Client: What chemical problem does this site pose?

Consultant: A binder has to cover a greasy helix and, beside it, loops and strands that mix aromatic side chains with polar backbone groups. The target is a C2 domain-containing protein from Percomorphaceae. All structures and binding effects here are computed, not measured.

Client: The target sequence is: MESNVPLLLLVICSLNMVEAQLKLYNMRASKLPTNIFSTTDGYVKVICGSAVLGKTAVRNNDPNPWWEEEFTYFQAQENDVLKLEVYDSDILFDDLLGVCQRQIKVGTYTHDCYLDKGGTLHYTYTLG

The starting minibinder, 84 residues long, is: DYLYIELKQLKILYIMATEVLEKKEKQAAKYLKALKNGKSMSEGEREQLIDAIKHVMAKIILTKILIEVIEEEIEEVEEAIKKQ

Structure prediction before any mutation:
Amino acid sequence: MESNVPLLLLVICSLNMVEAQLKLYNMRASKLPTNIFSTTDGYVKVICGSAVLGKTAVRNNDPNPWWEEEFTYFQAQENDVLKLEVYDSDILFDDLLGVCQRQIKVGTYTHDCYLDKGGTLHYTYTLG
Amino acid sequence: DYLYIELKQLKILYIMATEVLEKKEKQAAKYLKALKNGKSMSEGEREQLIDAIKHVMAKIILTKILIEVIEEEIEEVEEAIKKQ
């Protein structure tokens, strides 16, 4: 006798994927690289999974910027990759200072992320 | 007997499906409440939330249909056992 149990189990597992609300906030950086010939004009581009959530405003000439923007995403899933790209804004081409990546977990977490070009990004997220 | 094994498996699937439904209903309630209380929400955030609600509501409907299918399968197996 042919059983539908395996098909029904597959459908149940597909439906059991849990979407949650991601909130990203309290973004700031410390000691972003500077030089005597240019200003440090930092901003952060925010990605969760395959979704581009947006970017912060540029904080002109500030090696220790604080960004007031908060990002909300209602279709996030646990273990999605939260990706924060920190740029130094320029007239022609923005310079990527570093990338912070992390698989998100249910709860509230505060992280510090060292940037390849120097400086540290600080942020808090809540998933739930 | 294979019928009793099938029945046990279907009853387990029924419990799993009802738990999924409960989770989805709680998620929908949470998002609907956020829509009602989020007067300061940007237009883009509001559109994203509405899309999320539509997605969850569709999954609720599908889960309810799945539960009905499982209930029908259980009844068929119980009938077959009764006729042994």

How do they meet?

Consultant: The binder's first helix lays Leu13, Met16 and their neighbours against the target helix, around Val5, Leu9 and Ile12. Its second helix touches that helix too, and brings Gln48 and Leu49 to target Phe74. Every swap is in the binder, and is judged against the baseline, the best design so far.

Client: True or false: changing tyrosine 31 to phenylalanine leaves binding about the same.

Consultant: True in the prediction, so the baseline stands. On the first helix, Tyr31 hydrogen-bonds to the backbone of target Gln21 and Phe74. Without the hydroxyl, the ring loses those bonds but rests against target Glu19 and Ala20 as well as Phe74. The added packing may offset the loss.

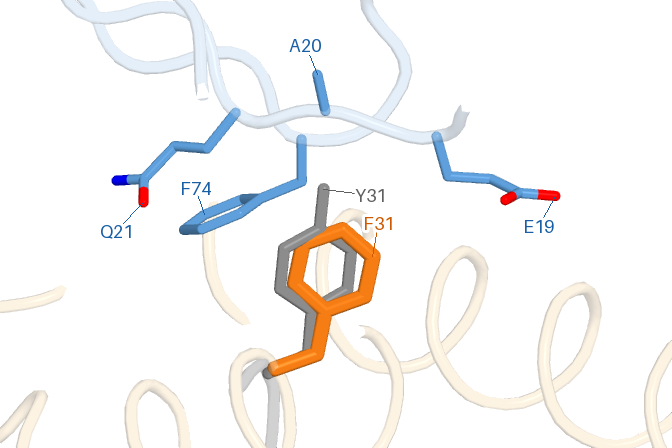
Tyrosine 31 to phenylalanine, with the old side chain gray, the new one orange, and target Glu19, Ala20, Gln21 and Phe74 blue. Dashes in these pictures mark polar contacts in a single prediction; the text goes by what most predictions agree on, which may be fewer bonds.

Client: Suppose we change aspartate 51 to glutamate. What happens to binding?

Consultant: Predicted binding stays put, and the swap is not kept. Either acid only grazes target Gln75 from the second helix, so the extra length seems to add nothing.

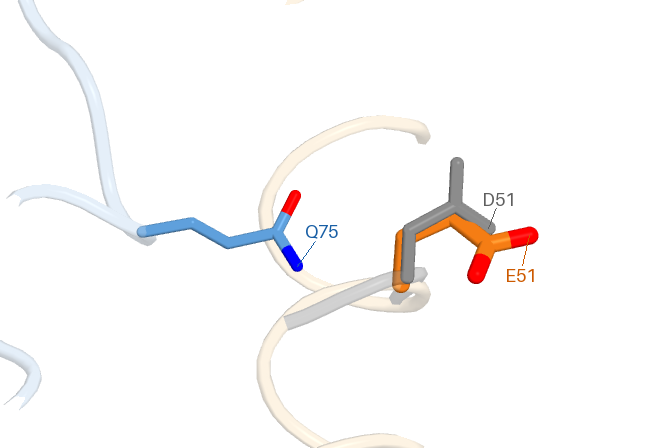
Aspartate 51 to glutamate, beside target Gln75.

Client: Where does glutamine 48 to asparagine land relative to the baseline?

Consultant: Above it in predicted binding, so it becomes the baseline. The shorter amide gives up a hydrogen bond to the backbone of target Thr72, keeps the one to Phe74 and adds one to Gln75, still lying against Tyr73 and Phe74. Binder Glu45, Asp51 and Ala52 also gain contacts, suggesting that the second helix settles more snugly.

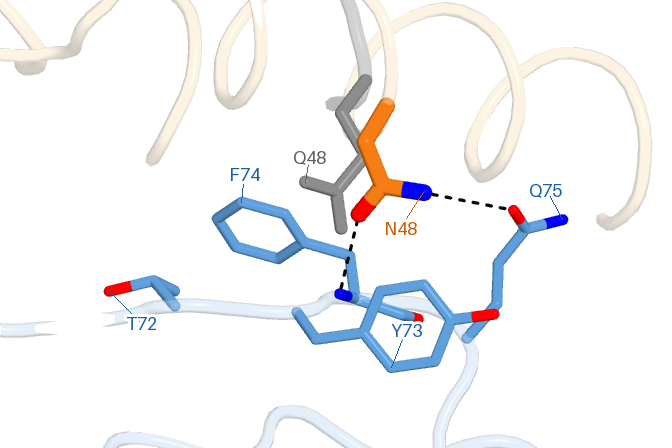
Glutamine 48 to asparagine, with target Thr72, Tyr73, Phe74 and Gln75.

Client: Is leucine 49 to glutamate a gain-of-affinity swap?

Consultant: No, computed affinity falls sharply, and Leu49 stays. Glutamate still lies against target Phe74, but putting a charge against that greasy ring probably carries a heavy cost in lost hydration. Binder Lys30, Tyr31 and Glu45 also lose bonds to the target backbone, though new bonds form elsewhere.

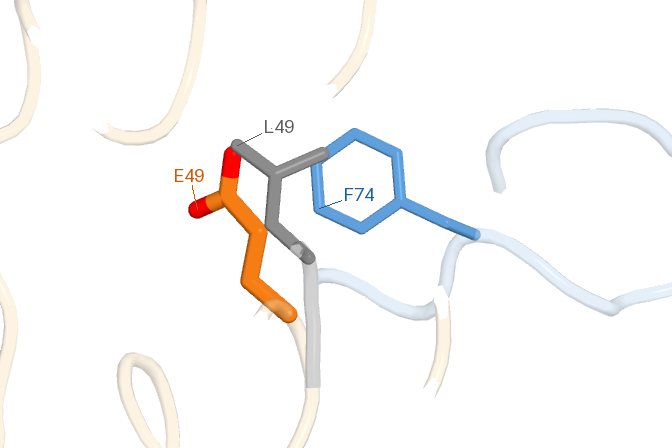
Leucine 49 to glutamate, beside target Phe74.

Client: If we changed tyrosine 4 to arginine and alanine 34 to isoleucine, should the binder improve?

Consultant: Yes, improvement is expected, and both swaps join the baseline. Position 4 has no lasting contact with the target either way. Ile34, on the first helix, reaches target Phe74, which alanine does not. Covering more of that ring is the likelier explanation, though the pair's effects cannot be separated.

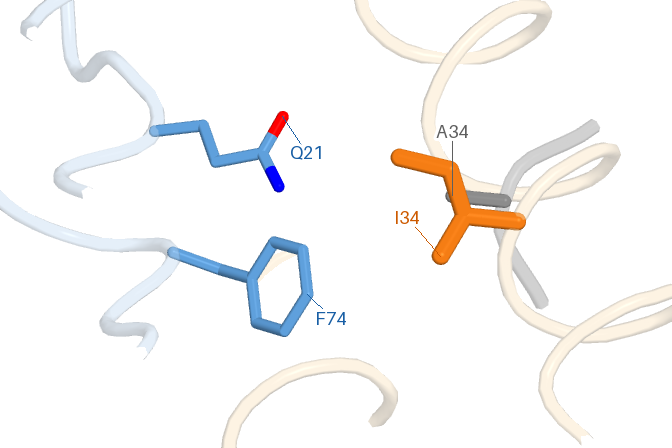
Alanine 34 to isoleucine, with target Gln21 and Phe74.

Client: Does glutamate 73 to valine weaken the interaction?

Consultant: No, the modelled interaction is essentially unaffected, and the baseline holds. Glu73 hydrogen-bonds to target Asn4 and leans on it, whereas valine hardly reaches it. That bond at the edge of the interface seems worth little, perhaps because water competes for it.

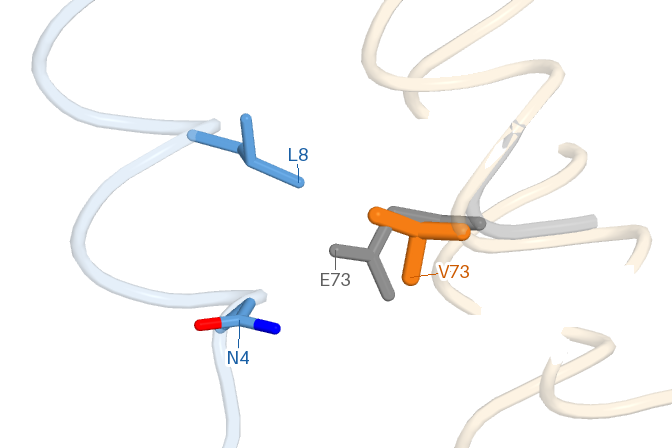
Glutamate 73 to valine, with target Asn4 and Leu8.

Client: True or false: a design with glutamine 9 to leucine and glutamate 45 to serine binds about as well as the baseline.

Consultant: False; it is predicted to bind worse and is dropped. Leu9 keeps the contact with target Val5, and Ser45 keeps the backbone bond to target Thr72, so local contacts don't explain the decline. Binder Gln27, Lys30 and Tyr31 lose bonds to the target backbone, which may reflect a shifted pose.

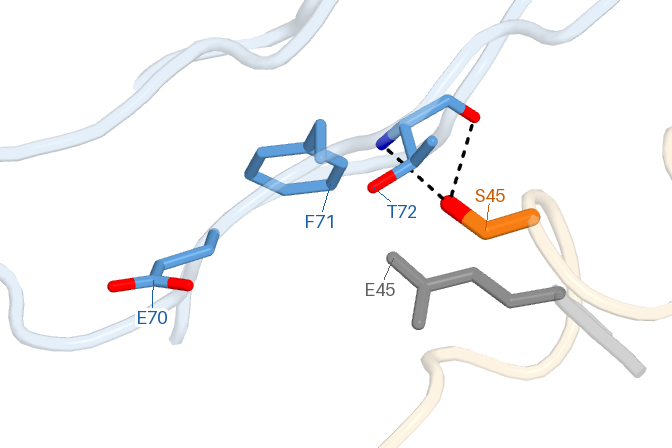
Glutamate 45 to serine, with target Glu70, Phe71 and Thr72.

Client: What happens to binding with glutamate 6 to arginine and glutamine 27 to glutamate?

Consultant: Predicted binding decreases greatly, so neither is kept. Position 6 trades a hydrogen bond to target Ser3 for one to Asn4. Gln27 bonds to the backbone of target Glu19, while Glu27 finds no stable partner, and several other hydrogen bonds vanish. Repulsion between the two glutamates is a plausible cause, but this pair cannot establish it.

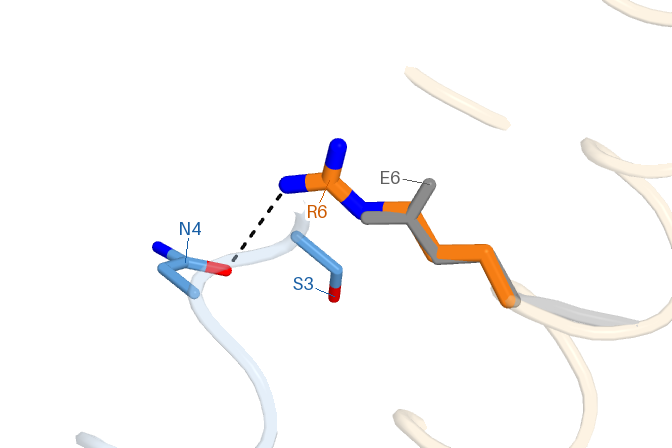
Glutamate 6 to arginine near target Ser3 and Asn4, with the old binder laid onto the new pose.

Client: Where does a design with asparagine 48 to methionine, leucine 49 to methionine and aspartate 51 to tyrosine land?

Consultant: Far below the baseline in the prediction, and it is discarded. Met48 touches only target Tyr73, having no amide to bond with Phe74 and Gln75. Met49 still meets target Phe74, and Tyr51 rests on target Gln75 without aspartate's hydrogen bond. Lost polar contacts and an altered fit at position 49 could both contribute.

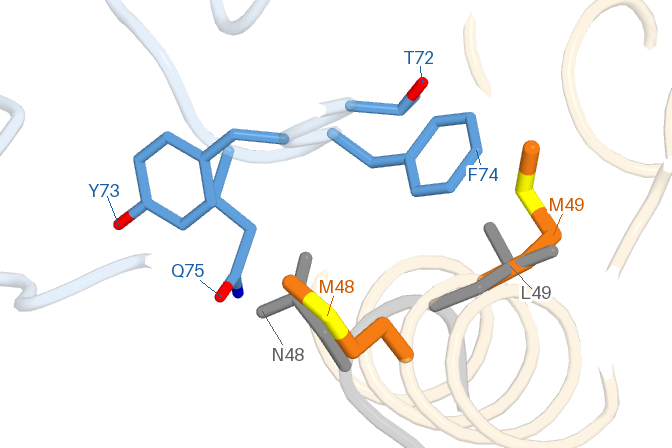
Asparagine 48 and leucine 49 to methionine, with target Thr72 through Gln75.

Client: Do methionine 16 to valine, glutamate 45 to histidine and asparagine 48 to glutamate together gain affinity?

Consultant: No, they reduce computed affinity, so the baseline stays. Met16 covers target Leu9 and Ile12, while the shorter valine just brushes Ile12. His45 loses the backbone bond to target Thr72, and Glu48 keeps similar contacts but brings a charge. Thinner cover of the greasy helix may be part of the cost.

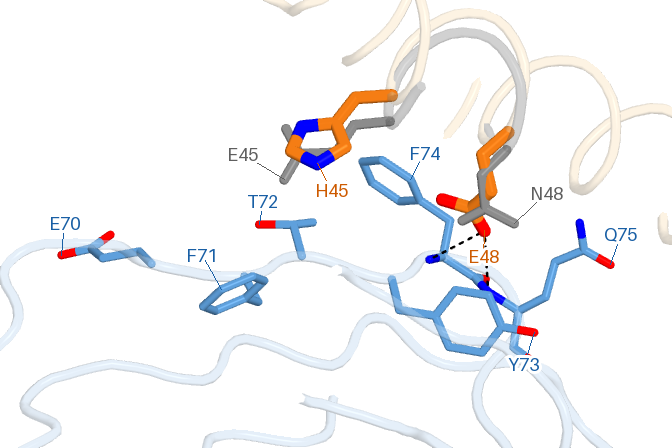
Asparagine 48 to glutamate and glutamate 45 to histidine, with target Glu70 through Gln75.

Client: Should we expect improvement from glutamate 45 to alanine with leucine 49 to methionine?

Consultant: No, expect a steep decline; neither carries forward. Ala45 cannot make the bond to target Thr72 and only skims Phe74. Met49 still touches that ring, but a flexible, unbranched chain may fit it less well than leucine. Neither swap is isolated here.

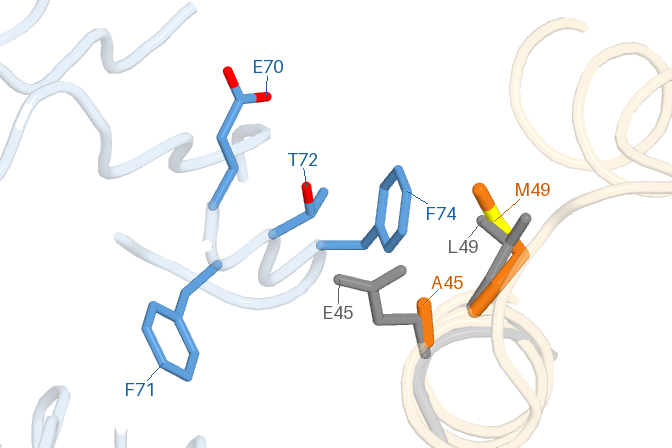
Glutamate 45 to alanine and leucine 49 to methionine, near target Thr72 and Phe74.

Client: Does leucine 49 to phenylalanine weaken the interaction?

Consultant: Yes, the modelled interaction is much weaker, and leucine stays. Phe49 touches target Phe74, but binder Ile34 and Asn48 no longer pack against it. The bulkier ring probably crowds its neighbours, so this position appears to need the shape of leucine as well as its greasiness.

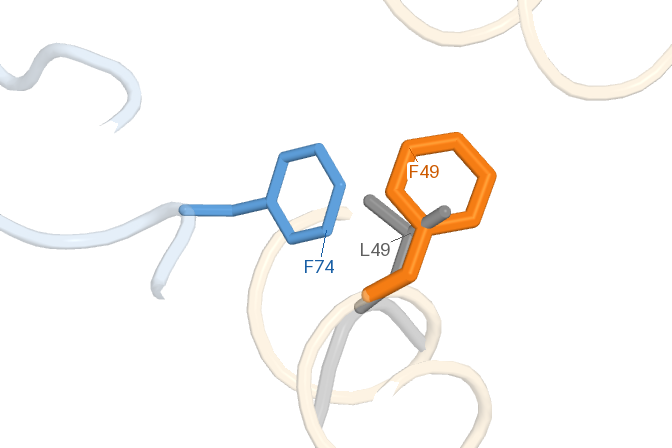
Leucine 49 to phenylalanine, beside target Phe74.

Client: True or false: methionine 16 to isoleucine, asparagine 48 to leucine and leucine 49 to glutamine together match the baseline.

Consultant: False; predicted binding is far worse, and the design is dropped. It has no reliable pose, so its contacts cannot be read. It removes the amide that bonds to target Phe74 and Gln75, makes position 49 polar and reshapes the side chain facing target Leu9 and Ile12. Any of these might matter.

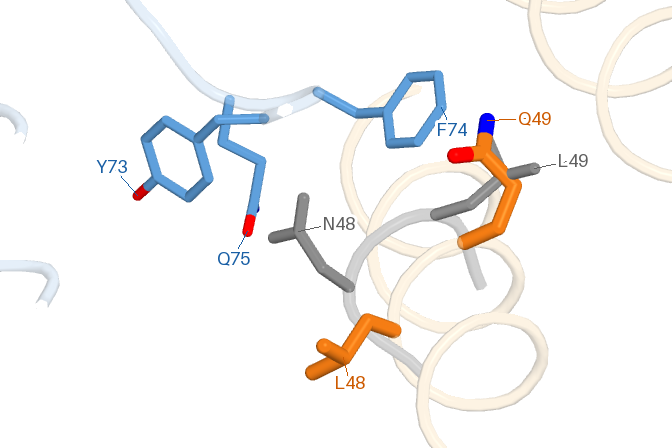
Asparagine 48 to leucine and leucine 49 to glutamine, laid onto the earlier design's pose near target Tyr73, Phe74 and Gln75.

Client: Suppose we change leucine 13 to alanine, glutamate 45 to aspartate and aspartate 51 to glutamate. What happens?

Consultant: Computed binding decreases, leaving the baseline in place. Leu13 nestles among target Val5, Leu8, Leu9 and Ile12, whereas alanine scarcely reaches the last two. The altered acids also lose hydrogen bonds to target Thr72 and Gln75. The gap in hydrophobic packing is a likely contributor.

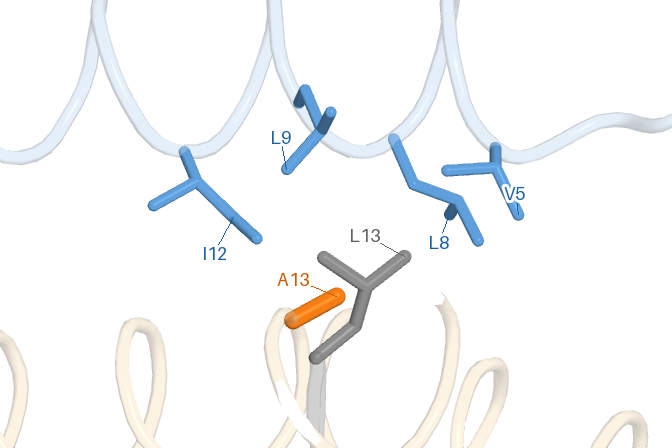
Leucine 13 to alanine, with target Val5, Leu8, Leu9 and Ile12.

Client: Where does glutamate 6 to arginine with histidine 55 to asparagine land?

Consultant: On par in the prediction, so it is not adopted. Arg6 bonds to target Asn4 as well as Ser3, while Asn55 loses histidine's bond to target Gln75. Since Arg6 is tolerated here, suspicion for the earlier large drop shifts toward its companion, Glu27.

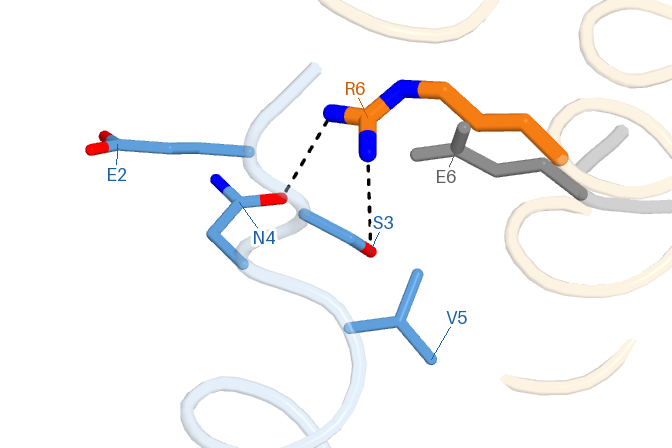
Glutamate 6 to arginine, with target Glu2, Ser3, Asn4 and Val5.

Client: Is there an affinity gain from glutamate 6 to aspartate, lysine 24 to tyrosine and asparagine 48 to glutamine?

Consultant: No, predicted affinity falls, and none is kept. Asp6 still bonds to target Ser3. Tyr24 keeps the backbone bonds to target Leu15 and Met17 and adds contact with Val18. Gln48 loses the bond to target Gln75 and undoes a swap that helps on its own, making it the leading suspect.

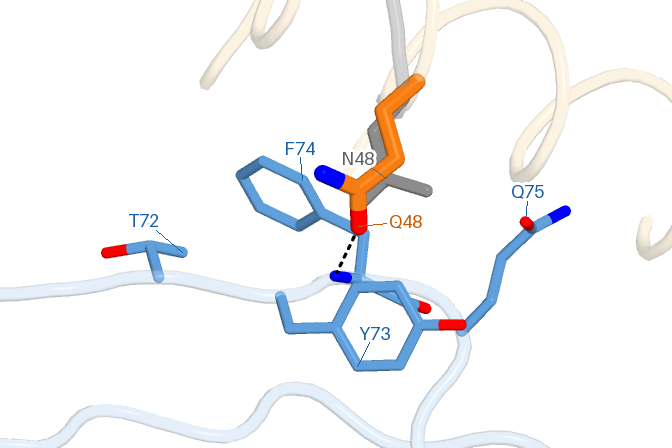
Asparagine 48 to glutamine, with target Thr72 through Gln75.

Client: If we introduced glutamine 9 to leucine, leucine 13 to tyrosine and glutamate 73 to histidine, should the binder improve?

Consultant: No, expect a decline, so the baseline remains. Leu9 still meets target Val5, and His73 still bonds to target Asn4. Tyr13 misses target Leu8, and binder Ala17 comes off target Ile12, as if the ring props the helices apart. However, both designs containing Leu9 fare worse, so it may share the blame.

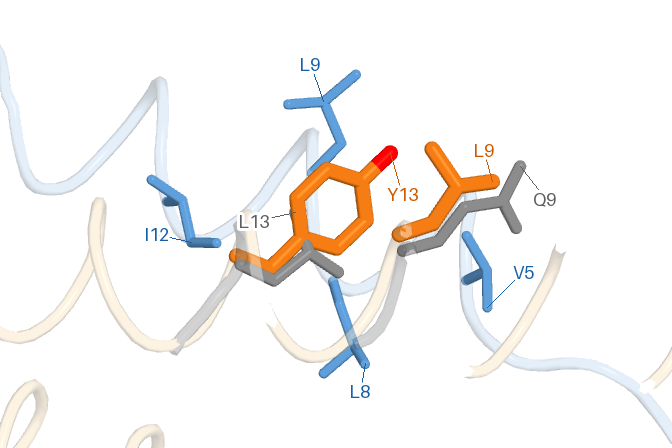
Leucine 13 to tyrosine and glutamine 9 to leucine, with target Val5, Leu8, Leu9 and Ile12.

Client: Do glutamate 6 to serine, aspartate 51 to arginine and glutamate 73 to aspartate weaken the interaction?

Consultant: No, the computed interaction hardly changes, and the baseline stands. Ser6 and Arg51 give up hydrogen bonds to target Ser3 and Gln75, while Asp73 keeps the one to target Asn4. The lost bonds seem dispensable.

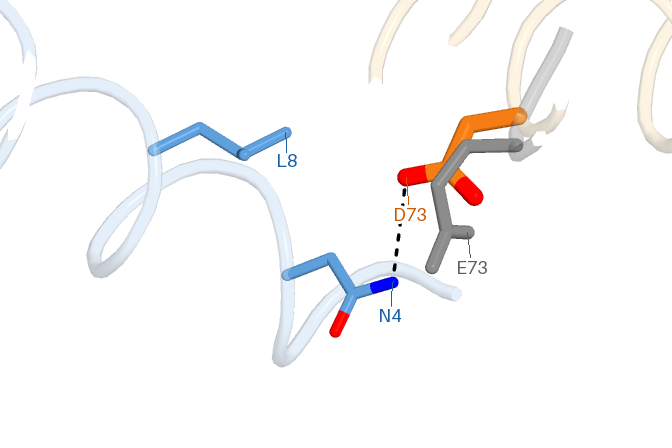
Glutamate 73 to aspartate, with target Asn4 and Leu8.

Client: True or false: lysine 24 to histidine, tyrosine 31 to phenylalanine and glutamate 45 to leucine together bind about as well as the baseline.

Consultant: False; this design is predicted to bind better and becomes the baseline. His24 keeps the backbone bond to target Leu15, loses the one to Met17 and lies against Val18. Phe31 trades its hydrogen bonds for packing along target Glu19, Ala20 and Gln21, still touching Phe74. Leu45 exchanges a hydrogen bond for packing against target Thr72 and Phe74. Broader nonpolar contact plausibly explains the gain. Phe31 alone is neutral in the starting design, so the benefit may come from the other swaps or the combination.

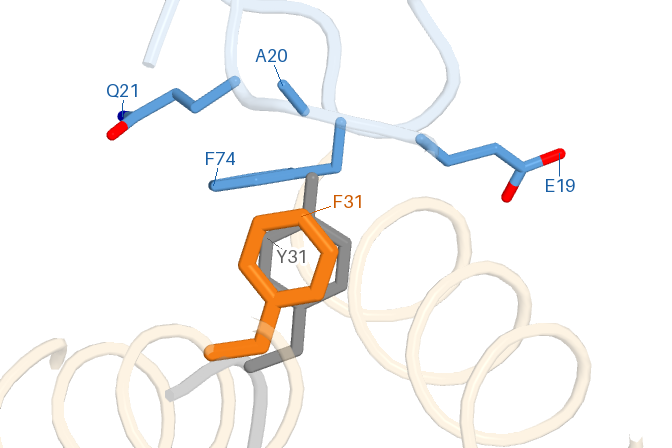
Tyrosine 31 to phenylalanine, with target Glu19, Ala20, Gln21 and Phe74.

Client: Which design is best overall?

Consultant: That one, carrying Arg4, His24, Phe31, Ile34, Leu45 and Asn48. It is predicted to bind far better than the start, with a confidently modelled interface. Its sequence is: DYLRIELKQLKILYIMATEVLEKHEKQAAKFLKILKNGKSMSEGLRENLIDAIKHVMAKIILTKILIEVIEEEIEEVEEAIKKQ

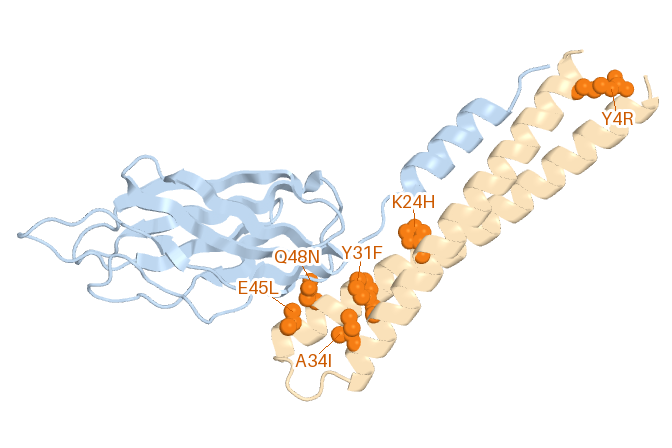
The final complex, with the target pale blue, the binder pale orange and side chains that differ from the start as orange spheres.

Client: So what does this target want from a binder?

Consultant: The predictions favor a close hydrophobic collar around target Phe74, made by binder Phe31, Ile34, Met41, Leu45, Leu49 and Ala52. Leucine at 49 is the clearest preference: every design replacing it fares far worse, including the single swaps to glutamate and phenylalanine. Position 48 does best with asparagine, a short amide that bonds to target Gln75 and the backbone of Phe74.

Along the target helix, they favor keeping binder Leu13 and Met16, greasy side chains that fill the space, though that evidence comes from combined swaps. The polar contacts at binder positions 6, 51, 55 and 73 look tolerant of change. They argue against charge or extra bulk at 49 and, less firmly, against shrinking 13 or 16, an aromatic ring at 13, leucine at 9, or an acid at 27 near target Glu19.